# Designing a minibinder for a phage head-tail joining protein

The starting design is an 82-residue helical minibinder that rests its second and third helices against the target, a phage head-tail joining protein from Rosistilla. All structures and outcomes here are computed predictions, and none comes from an experiment.

Target sequence: MKSKRRIGRLRHRVTIKRRSIEYDEVGQVTETYTDVKTVAAAIDTYGGKNLAQQGVADASLIVTIRHLAGLTPYDLLACRGETLYIGAIIDPDPDHPRRWLEVYCSKEPFENVED

Starting design: SDEAFRRRREEARRRLEEAERLYDELVRSGALTKASAIKAFQEFSAIGRRMLKYGREGQIESLHEFLDDLLANLRAVRARHQ

The predicted pose of the binder on its target:
């Protein structure tokens, strides 16, 4: 029995960090990290069973937030000094879309996907 | 609709492959020579391929947006290097 999407269950704060990459004329990459937004979140431990087909078998946490546009797996989440890598971003309720996001995360970068 | 999603996913695949080909060209020409620049592209490509294999509509659209910026940047690098 994982999270319920009530306001009182969003007990954590997570910051969305946007990574921007750009190559210059000498081939050097510049990566910048910008704090986009800090939002209330529920954080639950994830056991990794029925989502292997979505490439998130290595996820260890589900971060639930209110829906927001523009979140990508290239973004990072920060919570209390820890970096969370994003594996998948799921709108969990097809009957009531754009209310919530479930963000499947790991404390480690996700591994490459085999073809 | 499923057909519209499948078309958008296939289009994103083609655009990622275009970015990978352009990247390879820039490496061969010497425009991208630093290990960190190569590693950054390899990370993006891996994330993009995961999104293509497992992603849903919102993730595929996010990949399109990322590709817009990446392709524009790589094309500018090529133009400046030539």
């Amino acid at each position: 029995m994982k999270s319920k999407r009530r306001i009182g269950r969003l007990r954590h704060r997570v910051t969305i960090k946007r990574r921007s990459i750009e190559y210059d004329e000498v081939g050097q990459v510049t990566e910048t990290y910008t704090d986009v937004k800090t939002v209330a979140a529920a954080i639950d431990t994830y056991g990794g069973k029925n989502l292997a087909q979505q490439g998130v078998a290595d996820a260890s946490l589900i971060v639930t937030i209110r829906h927001l546009a523009g979140l990508t797996p290239y973004d990072l989440l920060a919570c209390r000094g820890e970096t969370l890598y994003i594996g998948a971003i799921i709108d969990p309720d097809p009957d009531h879309p754009r209310r919530w996001l479930e963000v499947y995360c790991s404390k480690e970068p996700f591994e490459n996907v085999e073809d | 609709s499923d057909e519209a999603f499948r078309r958008r996913r296939e289009e994103a695949r083609r655009r990622l492959e275009e970015a990978e080909r352009l990247y390879d060209e820039l490496v061969r020409s010497g425009a991208l020579t630093k290990a960190s620049a190569i590693k950054a592209f390899q990370e993006f490509s891996a994330i993009g391929r995961r999104m293509l294999k497992y992603g849903r509509e919102g993730q595929i659209e996010s990949l399109h947006e990322f590709l817009d910026d990446l392709l524009a940047n790589l094309r500018a690098v090529r133009a400046r290097h030539q």

Binder helix 2 runs past target V29, P73 and Y74, its E43 forming a salt bridge with target R19. Helix 3 meets target Y23 and Y74. Each candidate makes replacements in the parent sequence, the best design so far, and is compared with it.

## Candidate 1

Problem: What does F41→M + L74→F do, in helices 2 and 3?

Solution: Predicted binding is stronger, and both replacements are kept. Binder position 41 retains its backbone hydrogen bond to target Y23, and position 74 still packs there. Binder F44 gains contacts with target I21, Y23 and Y74, suggesting better seating, though neither replacement can be credited alone.

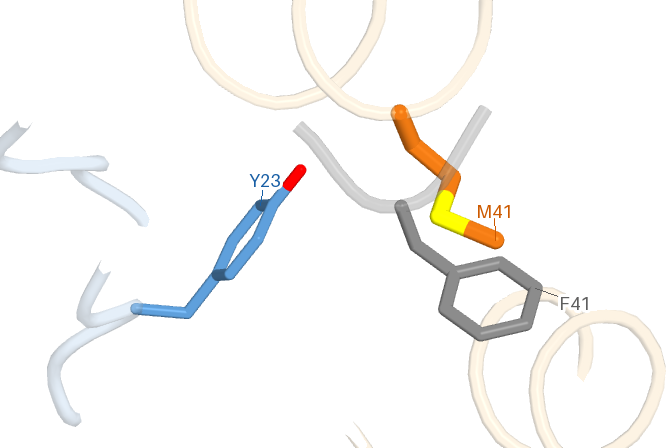
F41→M beside target Y23, with the old side chain gray, the new one orange and target residues blue. Each close-up shows one of several predicted models, with close polar atoms joined by dashes; the text follows the consensus of the predictions, so the two can differ.

## Candidate 2

Problem: How does E43→Y + F66→Y fare?

Solution: Predicted affinity falls sharply, and no reliable pose emerges. Tyrosine cannot reproduce the salt bridge from binder E43 to target R19. In helix 3, it adds a polar hydroxyl where F66 packs against target I21 and Y74. Either could be costly.

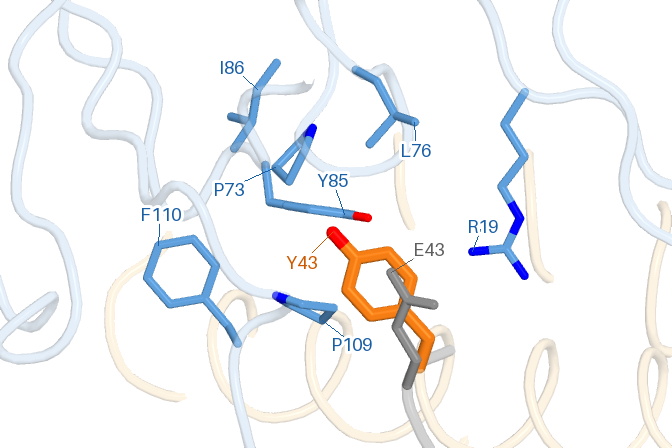
E43→Y with target residues including R19, P73 and I86.

## Candidate 3

Problem: What follows from R49→E + L63→I, in helices 2 and 3?

Solution: Predicted binding is far weaker, with the binder's placement uncertain. Binder R49 pairs with target D115, which glutamate would repel. Isoleucine's branching may also disturb the fit of binder L63 against target Y74.

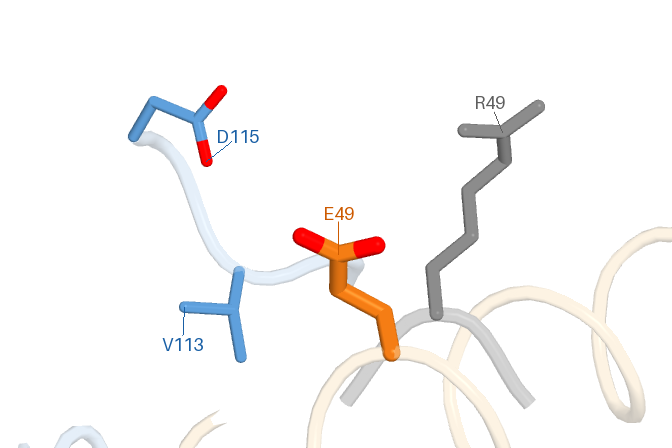
R49→E near target V113 and D115.

## Candidate 4

Problem: What is the effect of F44→R in helix 2?

Solution: It is predicted to be beneficial and joins the parent sequence. Arginine packs on target I21 and Y74, presumably through its long hydrocarbon stem. It gives up phenylalanine's packing on target R19 and Y23 and the backbone hydrogen bond to target Y74. Elsewhere, binder S36 gains a hydrogen bond to target Q28. These mixed changes do not clearly explain the gain.

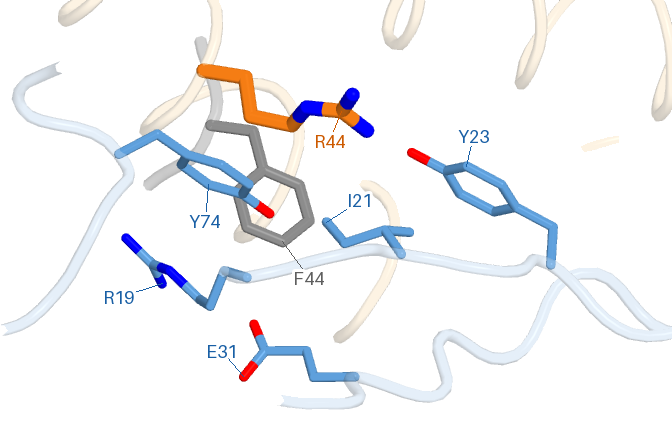
F44→R among target R19, I21, Y23, E31 and Y74.

## Candidate 5

Problem: How does S36→F, early in helix 2, compare?

Solution: Predicted affinity falls. Phenylalanine still packs on target V29 but loses serine's hydrogen bonds to target Q28 and the V29 backbone. Binder K34 also leaves target V26 and G27, so the bulky ring may displace the neighboring loop.

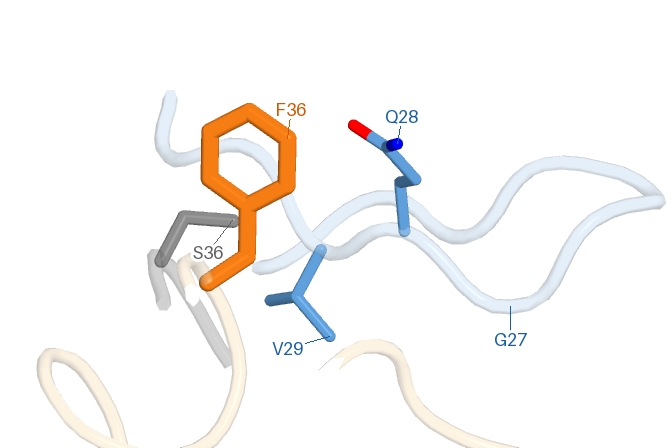
S36→F beside target G27, Q28 and V29.

## Candidate 6

Problem: What happens with R50→H + K53→R in helix 2?

Solution: The pair is predicted to be severely harmful, yielding no dependable pose. Binder R50 packs on target G55 and hydrogen-bonds to the target G87 backbone, a reach histidine may lack. Binder K53 has no persistent contact, making position 50 the likelier, though unproven, cause.

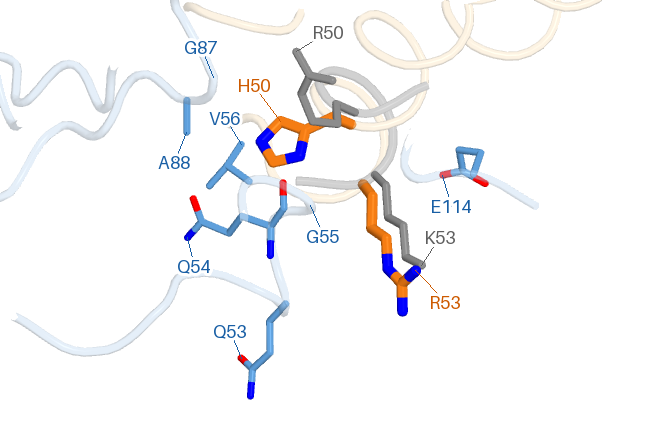
R50→H + K53→R laid onto the parent's pose near target G55, G87 and E114.

## Candidate 7

Problem: What comes of Y54→L + Q59→D, in helix 2 and the following loop?

Solution: Predicted binding is much weaker. Binder Y54 packs on target Q53 and Q54 and hydrogen-bonds to the Q53 backbone. Leucine, shorter and without a hydroxyl, meets target A88 instead. Binder position 59 only grazes target I89 before and after, so losing tyrosine plausibly matters more.

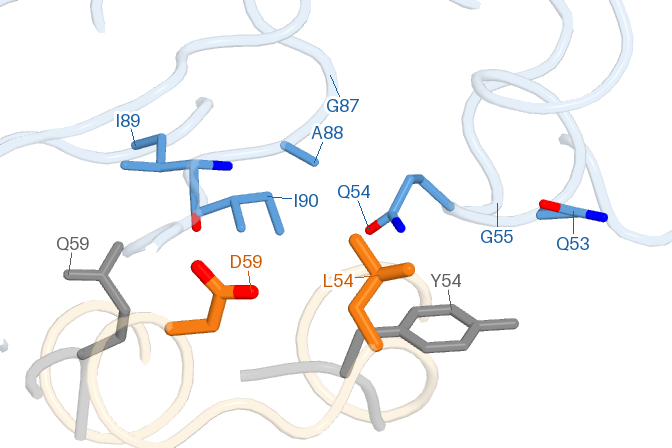
Y54→L + Q59→D near target Q53, Q54, A88 and I89.

## Candidate 8

Problem: How does K34→E + A37→L perform, around the start of helix 2?

Solution: Predicted affinity drops steeply. Binder K34 lies along target V26, G27 and Q28, whereas glutamate merely brushes target V29. Binder position 37 shifts from target Y23 to V29, and S36 and Y54 lose hydrogen bonds. The pair appears to unsettle the wider interface.

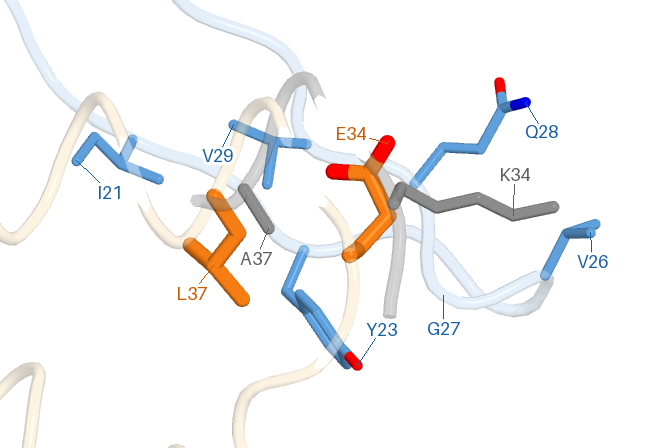
K34→E + A37→L near target Y23 and V26 through V29.

## Candidate 9

Problem: What does R80→A do, late in helix 3?

Solution: It is predicted to be strongly deleterious. Binder R80 hydrogen-bonds to the backbone of target Y23 and D24, while alanine makes no lasting contact. Binder S36 and R50 lose hydrogen bonds too, suggesting that arginine steadies this parent's pose.

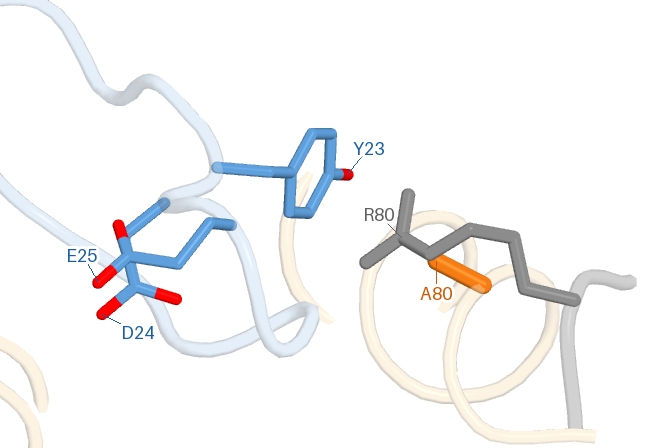
R80→A beside target Y23, D24 and E25.

## Candidate 10

Problem: What results from K34→L + S62→M, in the first loop and helix 3?

Solution: Predicted binding is far weaker, and the pose is unresolved. Leucine shortens the binder side chain lying along target V26 to Q28. Methionine removes the hydroxyl that bonds binder S62 to the target G70 backbone and may crowd that spot. Their shares cannot be separated.

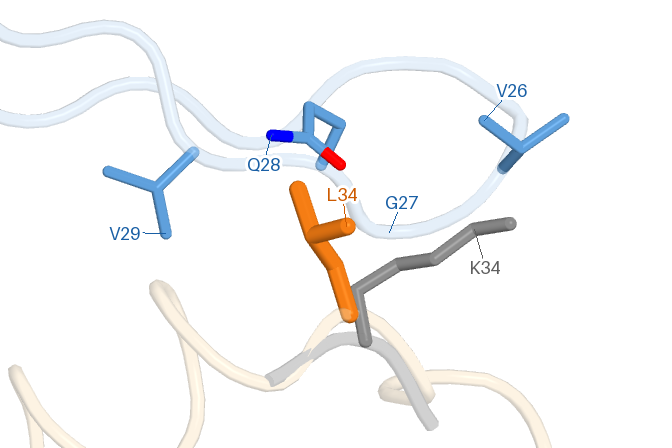
K34→L laid onto the parent's pose beside target V26 through V29.

## Candidate 11

Problem: How does M51→F + R80→W fare, in helices 2 and 3?

Solution: Predicted affinity falls heavily, leaving no trustworthy pose. A rigid ring may fit poorly where flexible binder M51 meets target T72 and P73. Tryptophan is also unlikely to reproduce binder R80's hydrogen bonds to the backbone of target Y23 and D24.

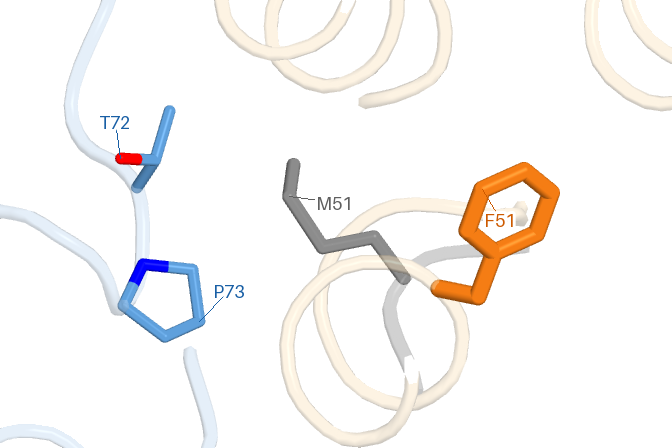
M51→F laid onto the parent's pose beside target T72 and P73.

## Candidate 12

Problem: What about L32→R + A37→I, in the first loop and helix 2?

Solution: The pair is predicted to be helpful and is carried forward. Binder position 32 loses its packing on target Y23, but isoleucine at 37 reaches both target Y23 and G27, perhaps filling space alanine leaves empty. Binder R50 gains a hydrogen bond to the target I86 backbone, and Y54 switches its bond from the target Q53 backbone to that of G55. Neither replacement is tested alone.

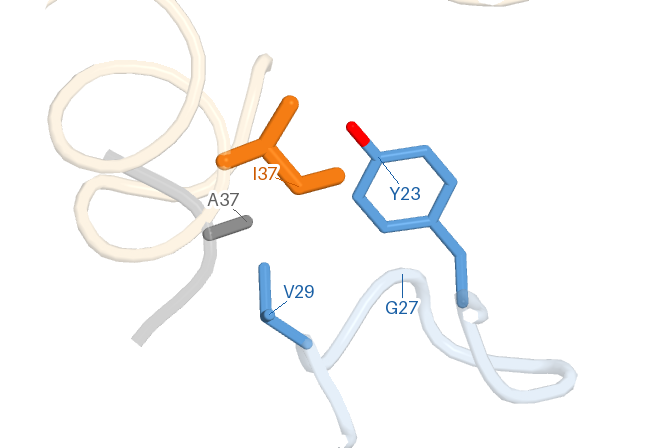
A37→I among target Y23, G27 and V29.

## Candidate 13

Problem: What is the effect of I47→L, midway along helix 2?

Solution: Predicted binding is much weaker, with no convincing pose. Binder I47 packs on target P73 and Y74. Leucine is equally large and similarly hydrophobic but branches farther from the backbone, so shape probably matters here.

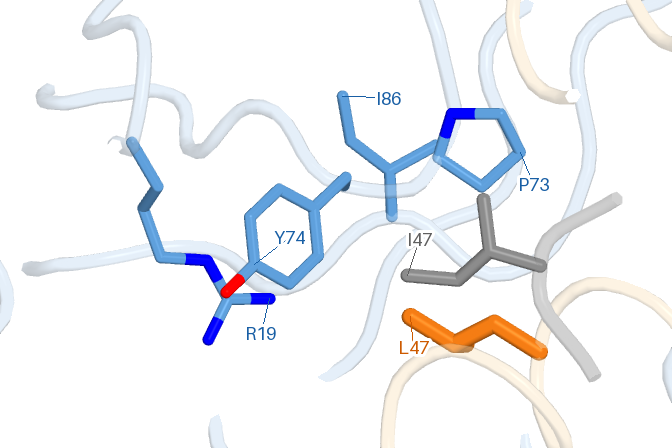
I47→L near target R19, P73, Y74 and I86.

## Candidate 14

Problem: How does S36→P + R80→A compare?

Solution: Predicted affinity rises, and both replacements enter the parent sequence. By now binder S36 only skims target G27 to V29. Proline packs on V29 and, unlike the phenylalanine tried earlier, is compact and suits a helix's first turn. Alanine at 80 again makes no lasting contact, but the arginine it replaces now only grazes target Y23. That may explain the contrast with candidate 9, although proline could also be offsetting a cost.

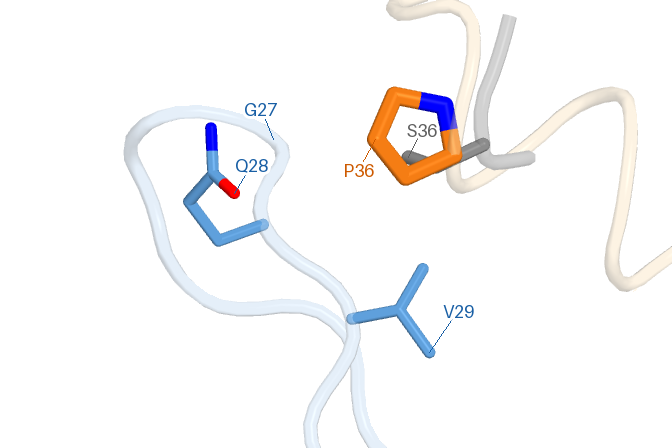
S36→P beside target G27, Q28 and V29.

## Candidate 15

Problem: What follows from E43→I + Q59→R?

Solution: The combination is predicted to be very harmful, and no clear pose forms. Isoleucine removes binder E43's unfavorable proximity to target E31, but also its salt bridge to target R19. Arginine may disrupt the hydrogen bond from binder Q59 to the target I89 backbone. Together with candidate 2, this suggests the salt bridge matters without isolating it.

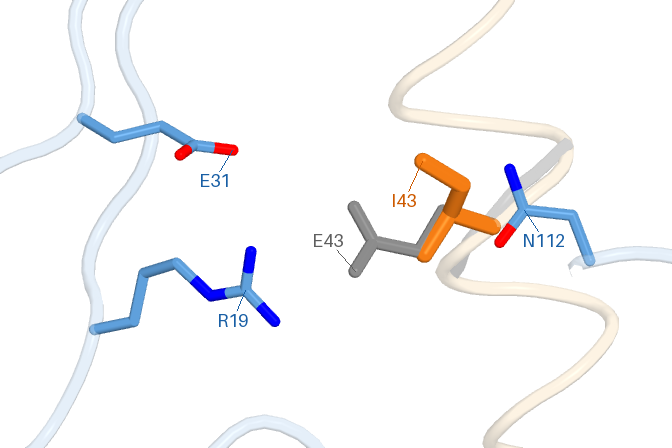
E43→I laid onto the parent's pose near target R19, E31 and N112.

## Candidate 16

Problem: What does R56→K + V77→S do, in the second loop and helix 3?

Solution: Predicted affinity plunges, and the placement is uncertain. Lysine keeps the charge but lacks the flat end group of binder R56, which packs on target P94. Serine removes the hydrophobic surface that binder V77 offers target Y23. Either loss could contribute.

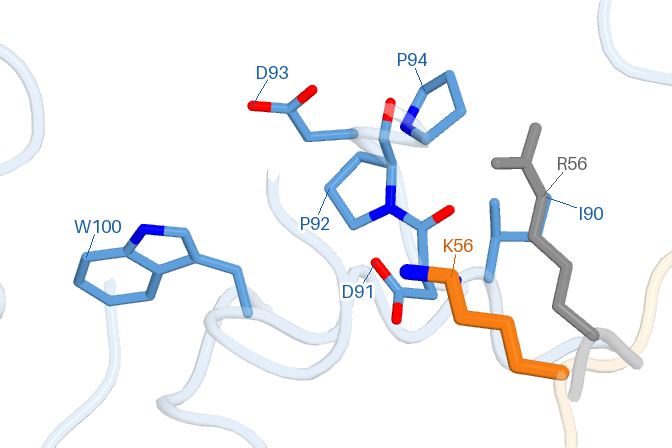
R56→K laid onto the parent's pose near target D91, D93 and P94.

## What the target wants from a binder

The best design is candidate 14, carrying L32→R + S36→P + A37→I + F41→M + F44→R + L74→F + R80→A. Its predicted binding is far stronger than the starting design's, and its interface is modelled with confidence.

Final design: SDEAFRRRREEARRRLEEAERLYDELVRSGARTKAPIIKAMQERSAIGRRMLKYGREGQIESLHEFLDDLLANFRAVRAAHQ

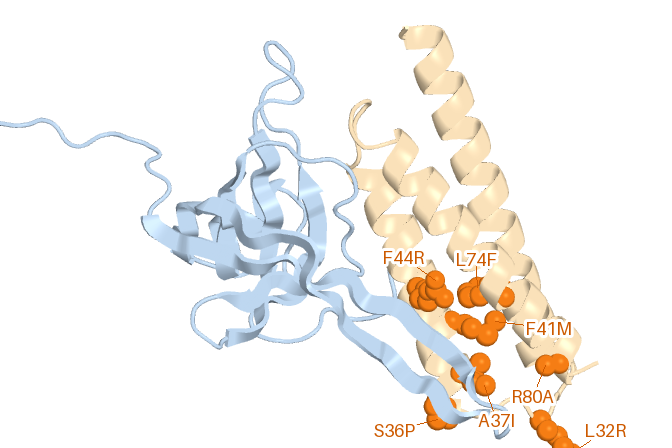
The final complex, with the target pale blue, the binder pale orange and side chains that differ from the start as orange spheres.

The predictions favor well-fitted nonpolar packing. Binder P36, I37 and V77 cover the target's Y23 to V29 stretch, with K34 alongside. Binder R44, I47, M51 and F66 cover target T72 to Y74, where isoleucine's shape at 47 appears especially important.

They also favor polar partners around that packing: an acid at binder 43 for target R19, and hydrogen-bond donors at R50, Y54, Q59 and S62 for the target backbone at I86 and G87, G55, I89 and G70, respectively. Support for these comes from paired replacements, so each assignment is tentative.

The predictions argue against a bulky ring at binder 36, leucine at 47, and removing a side chain while it still bonds to the target backbone, as R80 does in an earlier parent.